Side-chain substitutions in a minibinder against a DUF2141 protein

The target was a DUF2141 domain-containing protein from Cytophagales: MKTILLLLALSYMYPSVGQSPVNFTVYVKQFAHQEGKLRVALFNSEGKYLKEACREMGAEIDNLEVVSVTFEGLPSGEYAISIYHDENGNGQLDANFMGIPTEDYAFSNNAPSRFGPASYSDARIEVSTNNNTHTINLN

The starting design was a minibinder of 67 residues: NIMAEIIKEIKEILKEKFQKEREEIIKERKEKGLGPFAVEAKVYEGYKERKKEWEELEKLLEKAENQ

In silico complex, binder last:
Amino acid sequence: MKTILLLLALSYMYPSVGQSPVNFTVYVKQFAHQEGKLRVALFNSEGKYLKEACREMGAEIDNLEVVSVTFEGLPSGEYAISIYHDENGNGQLDANFMGIPTEDYAFSNNAPSRFGPASYSDARIEVSTNNNTHTINLN
Amino acid sequence: NIMAEIIKEIKEILKEKFQKEREEIIKERKEKGLGPFAVEAKVYEGYKERKKEWEELEKLLEKAENQ
């Protein structure tokens, strides 16, 4: 009993000990226009991928060539990123009558999304002090 | 021709059905606190069926317009 409680306490402490937070910057390129907002979501597990983001940010599109967002104090580790250009600011990825997105979107690694959202395995990236930026082109 | 006009009306009804189904998925996922890509993933599950239904109507319309 005491040994199990100690092991649980140690496992609960390991993520906060021995990891330095990282300021992680995502650069987004290839905006078609400046109306609306950029939406960026981070996912830190396959089970929550595209379901529950661990971080979310929006940004104004004040430059057609590049917009960046910075996630401050991000634990080092594995992530996947989804982005879209929310052209009307409604917080939804708009689509046509067939359900095909009509707003530009993309995923980390510019992972393929021809037949639906990119897979977690294609989109996953490592965030660390030595890998603290990522660039994504909109489709 | 009357048949082509009827098929066009059916296509508009089908469009409205598809949009309403998507709206229901958005509502359900929003109530669960899920983001927009969870909506997209669920909508994609039905894409093949919607495409098939639409393409069958397109074929019928072509046939009607050629008669």

The site combined strand residues Ser82, Ile83 and Tyr84 with target loops around Leu50, Phe97 and Phe115. The binder's first helix lay mainly against target Phe97. Its second helix began at the strands and Leu50, passed Phe115, and continued to Phe97 and Met98. All structures and outcomes here are plausible predictions from a structural model, untested by experiment.

1. F37N+A38D+Y44F weakened predicted binding relative to the starting design. In the second helix, binder Phe37 had rested on target Leu50 and the strands, Ala38 had made a backbone hydrogen bond with Leu50, and Tyr44 had hydrogen-bonded to the backbone of Phe115. The variant could not be placed reliably on the target. Losing a ring, adding a charge or removing a hydroxyl could each have contributed.

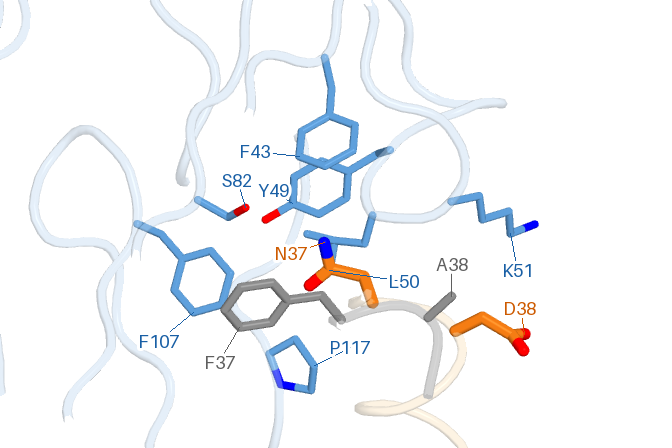
F37N+A38D laid onto the earlier design's pose, with old side chains in gray, new ones in orange, and target residues including Leu50, Lys51 and Ser82 in blue. Dashes in these pictures mark polar contacts in a single prediction; only those that persist from model to model count as bonds in the text.

2. With F37Y alone, the design was less likely to bind, by the model, and the start remained the running best. Binder Phe37 had contacted target Leu50, Ser82, Ile83 and Tyr84, whereas the tyrosine variant had no dependable position. Tyrosine adds only a hydroxyl, which suggested that this largely nonpolar pocket disfavored the extra length or polarity.

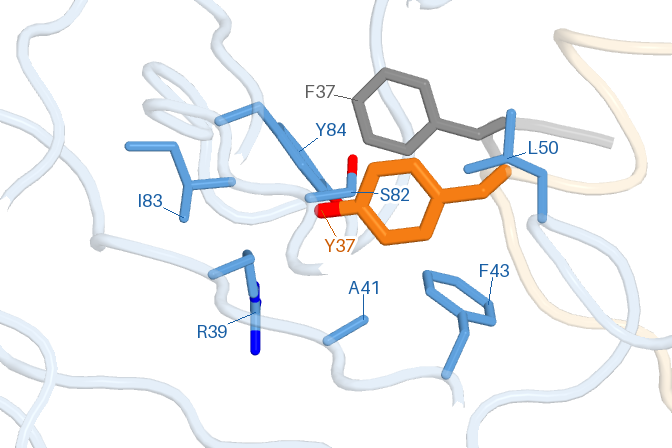
F37Y with target residues including Leu50, Ser82, Ile83 and Tyr84.

3. L34Y was predicted to bind more tightly and became the running best. In the loop between the binder's helices, Leu34 had only grazed target Lys51 and Glu52, while tyrosine settled against Lys51. A broad ring can cover the hydrocarbon stem of a lysine, which may explain the gain.

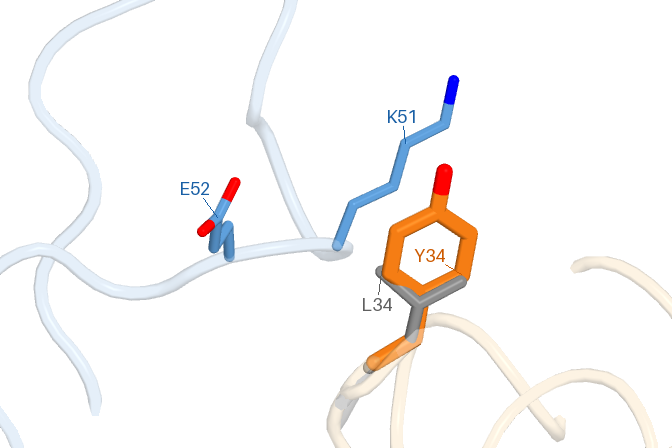
L34Y beside target Lys51 and Glu52.

4. Predicted binding was weaker with F37Y+E40F+Y44R, and all three were dropped. Binder Tyr37 reached target Ala41 and Phe43 but lost the contacts Phe37 had with Ile83, Leu93 and Phe107. Binder Phe40 kept glutamate's contact with Leu93 and added Pro101, Tyr105, Phe107, Gly116 and Pro117, while Arg44 retained the partners of Tyr44. Since F37Y had already hurt alone, it was a plausible cause, although the other substitutions could not be judged separately.

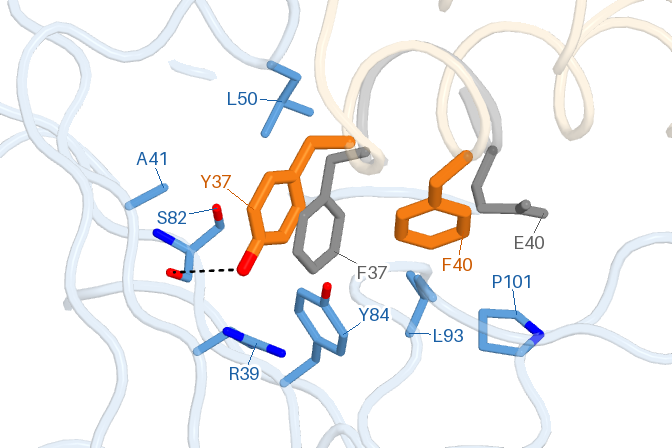
F37Y+E40F with target residues including Leu50, Tyr84, Leu93 and Pro101.

5. I13K+Y34Q+F37E made the design far less likely to bind, by the model. Binder Ile13 had no lasting target contact, but Tyr34 had leaned on target Lys51 and Phe37 had filled the pocket over the strands. No trustworthy complex emerged. The cost of burying a charge at position 37 was the likeliest explanation, though this design did not isolate it.

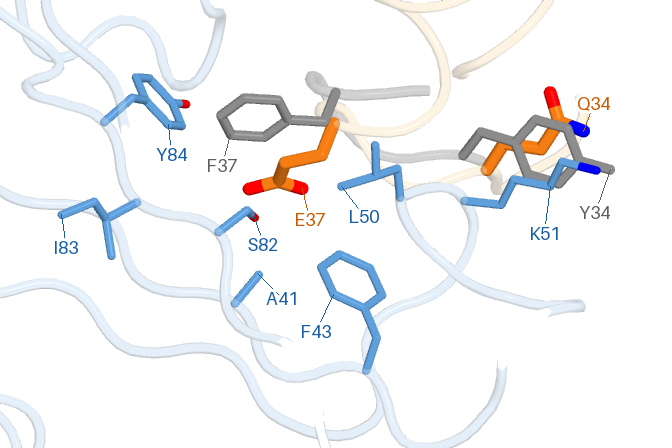
Y34Q+F37E laid onto the earlier design's pose, near target Leu50, Lys51 and Tyr84.

6. E40Y gave much stronger predicted binding and was carried forward with L34Y. In the second helix, binder Glu40 had touched only target Leu93, whereas tyrosine spread across Ile100, Pro101, Tyr105, Gly116 and Pro117. Aromatic rings stack well against prolines, so this surface probably suited tyrosine better than a carboxylate. Nearby, binder Pro36 exchanged target Gln92 for Leu93, and binder Tyr44 gained Ile100.

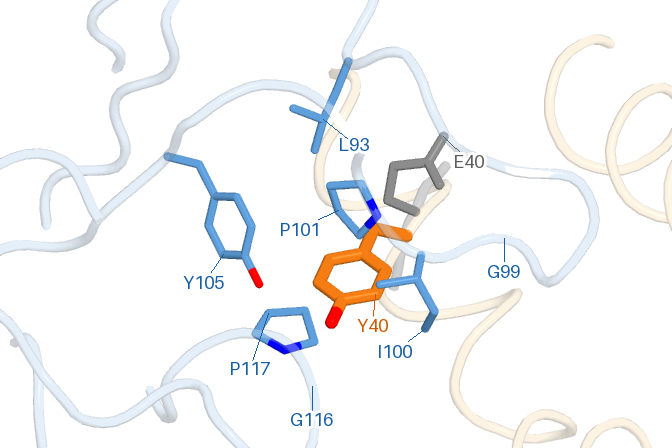
E40Y among target residues including Ile100, Pro101, Tyr105 and Pro117.

7. The P36L design was predicted to bind far more weakly than the new running best. Leucine kept proline's contacts with target Tyr84 and Leu93 and added Gln92, but binder Phe37 lost target Ile83, and binder Arg50 lost its packing against Met98. Proline often suits the start of a helix, and here it may have held the second helix in a favorable position.

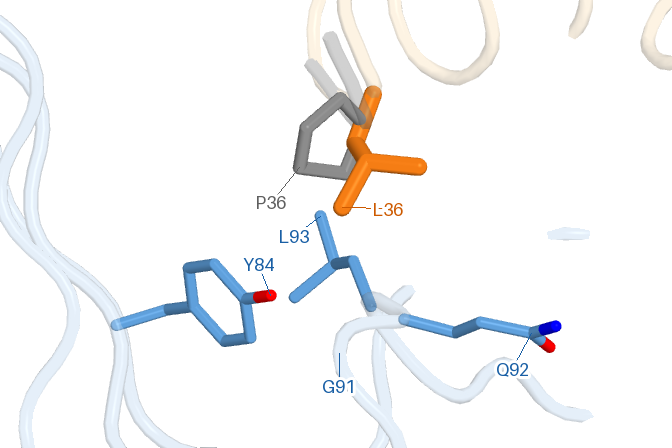
P36L beside target Tyr84, Gly91, Gln92 and Leu93.

8. F37K sharply weakened predicted binding. Binder Phe37 had been surrounded by target Leu50, Ser82, Ile83, Tyr84, Leu93, Tyr105 and Phe107, and with lysine the binder's placement became uncertain. A flexible, charged side chain was presumably a poor substitute for a flat ring among leucines and aromatics.

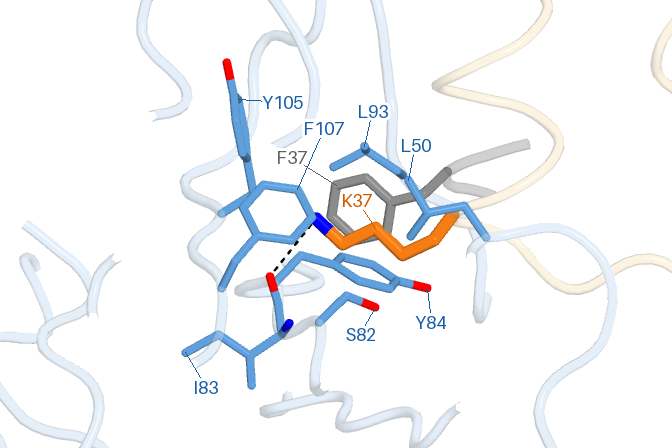
F37K with target residues including Leu50, Tyr84, Leu93 and Phe107.

9. F18L left the design less likely to bind, by the model. From the first helix, binder Phe18 had touched both target Phe97 and Met98, while leucine reached only Phe97. The smaller side chain probably covered less of this hydrophobic loop.

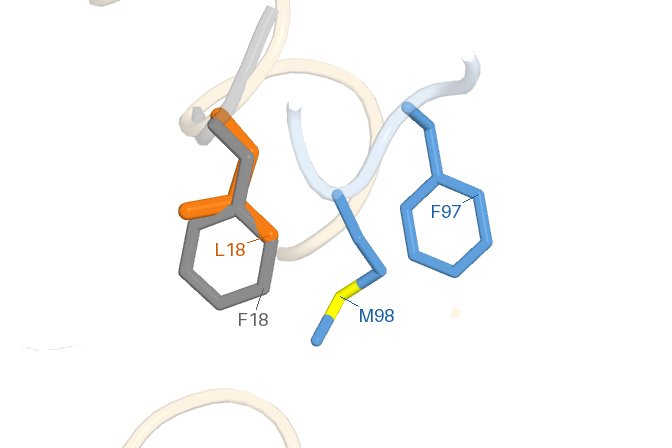
F18L next to target Phe97 and Met98.

10. Q19I strengthened predicted binding and joined the running best. Both glutamine and isoleucine lay against target Phe97 from the first helix, so the contacts alone did not explain the gain. A nonpolar side chain may simply have matched the ring better than an amide did.

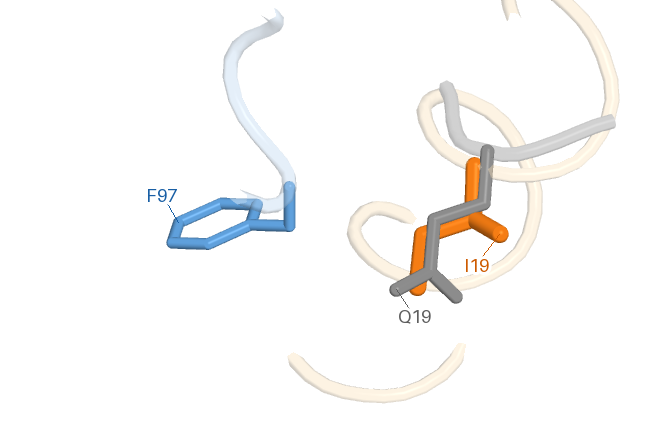
Q19I next to target Phe97.

11. With F37L, the binder was predicted to bind more weakly. Leucine preserved contacts with target Leu50, Tyr84, Leu93 and Phe107 but gave up Ser82, Ile83 and Tyr105. Hydrophobicity was apparently not enough, and the pocket seemed to favor the size and shape of phenylalanine.

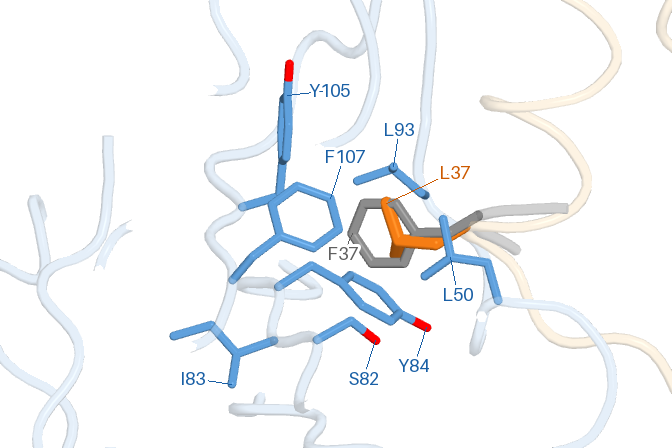
F37L with target residues including Ser82, Ile83, Tyr84 and Tyr105.

12. I10E+Y47L+E53A was more likely to bind, by the model, and all three substitutions were kept. Binder positions 10 and 53 had no persistent target contact before or after. In the second helix, Leu47 touched target Met98 and Ile100, as Tyr47 had. Binder Tyr40 lost target Tyr105, and binder Tyr44 lost Ile100. These contacts did not account for the improvement, and no single substitution could be credited.

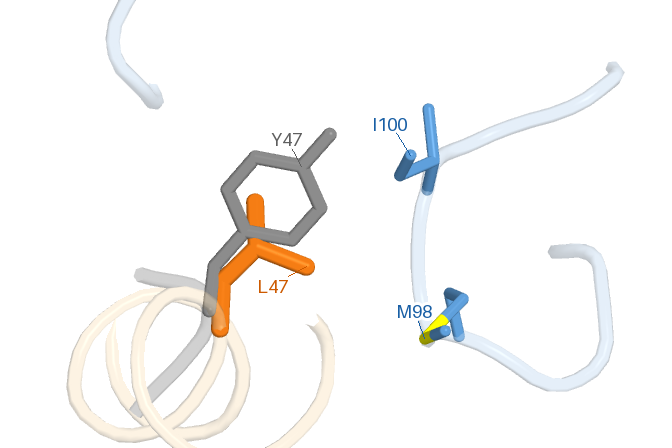
Y47L beside target Met98 and Ile100.

13. W54Y left predicted binding about the same, so tryptophan stayed. Farther along the second helix, binder Trp54 had contacted target Phe97 and Met98, and tyrosine retained both. Either aromatic side chain seemed large enough to span the pair.

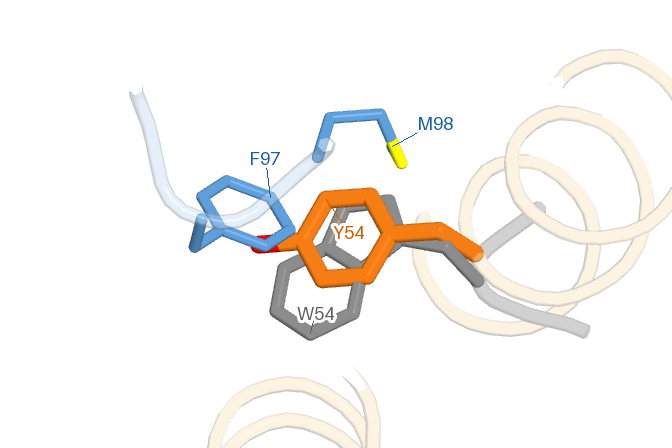
W54Y beside target Phe97 and Met98.

14. A41I made little difference to predicted binding and was not adopted. Binder Ala41, in the second helix, had touched target Pro117. Isoleucine also reached Leu50, and binder Tyr44 regained a hydrogen bond to the backbone of target Phe115. There appeared to be room for a larger residue, but the added contacts brought no clear benefit.

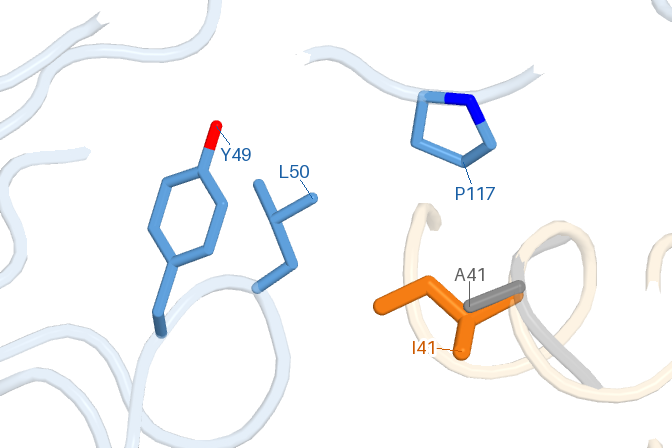
A41I with target Tyr49, Leu50 and Pro117.

15. The I26M design was about as likely to bind, by the model, as the running best, which was retained. Both side chains merely brushed target Gln92 from the first helix, consistent with a position at the rim of the interface. Binder Leu47 lost its contact with target Met98 at no evident cost.

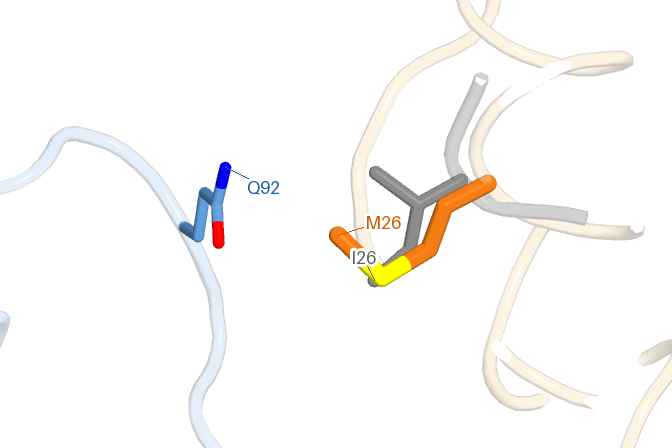
I26M near target Gln92.

16. Predicted binding weakened with W54L. Binder Trp54 had covered target Phe97 and Met98, but leucine held only Phe97. This echoed F18L and, together with the tolerated W54Y, suggested that an aromatic ring supplied the reach needed to touch both.

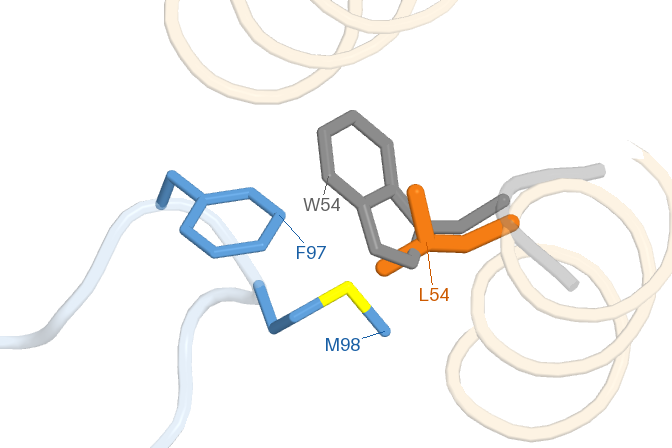
W54L beside target Phe97 and Met98.

The best overall was design 12, which carried I10E+Q19I+L34Y+E40Y+Y47L+E53A. It was predicted to bind far more tightly than the start, with a confidently modelled interface. Its sequence was: NIMAEIIKEEKEILKEKFIKEREEIIKERKEKGYGPFAVYAKVYEGLKERKKAWEELEKLLEKAENQ

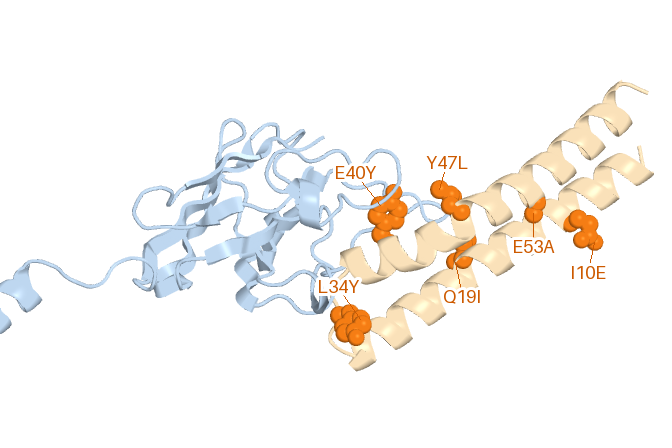
The final complex, with the target in pale blue, the binder in pale orange, and side chains that differ from the start as orange spheres.

Against this target, the predictions favored phenylalanine at binder position 37, in the pocket formed by the target's strands, Leu50 and Leu93. Around it, they favored proline at 36 and tyrosine at 34 against target Lys51, with backbone hydrogen bonds from binder Gly35 and Ala38 to target Lys51 and Leu50. Tyrosine at binder position 40, against target Pro101, Gly116 and Pro117, gave the largest gain.

At target Phe97 and Met98, the predictions favored aromatic residues at binder positions 18 and 54 and nonpolar isoleucine at 19. Binder Arg22 and Arg50 supplied hydrogen bonds to the target backbone, though neither was varied, and positions 26 and 41 tolerated the hydrophobic alternatives tried. The changes to avoid were leucine at 18, 36 or 54 and every replacement tried for Phe37, especially a charged one.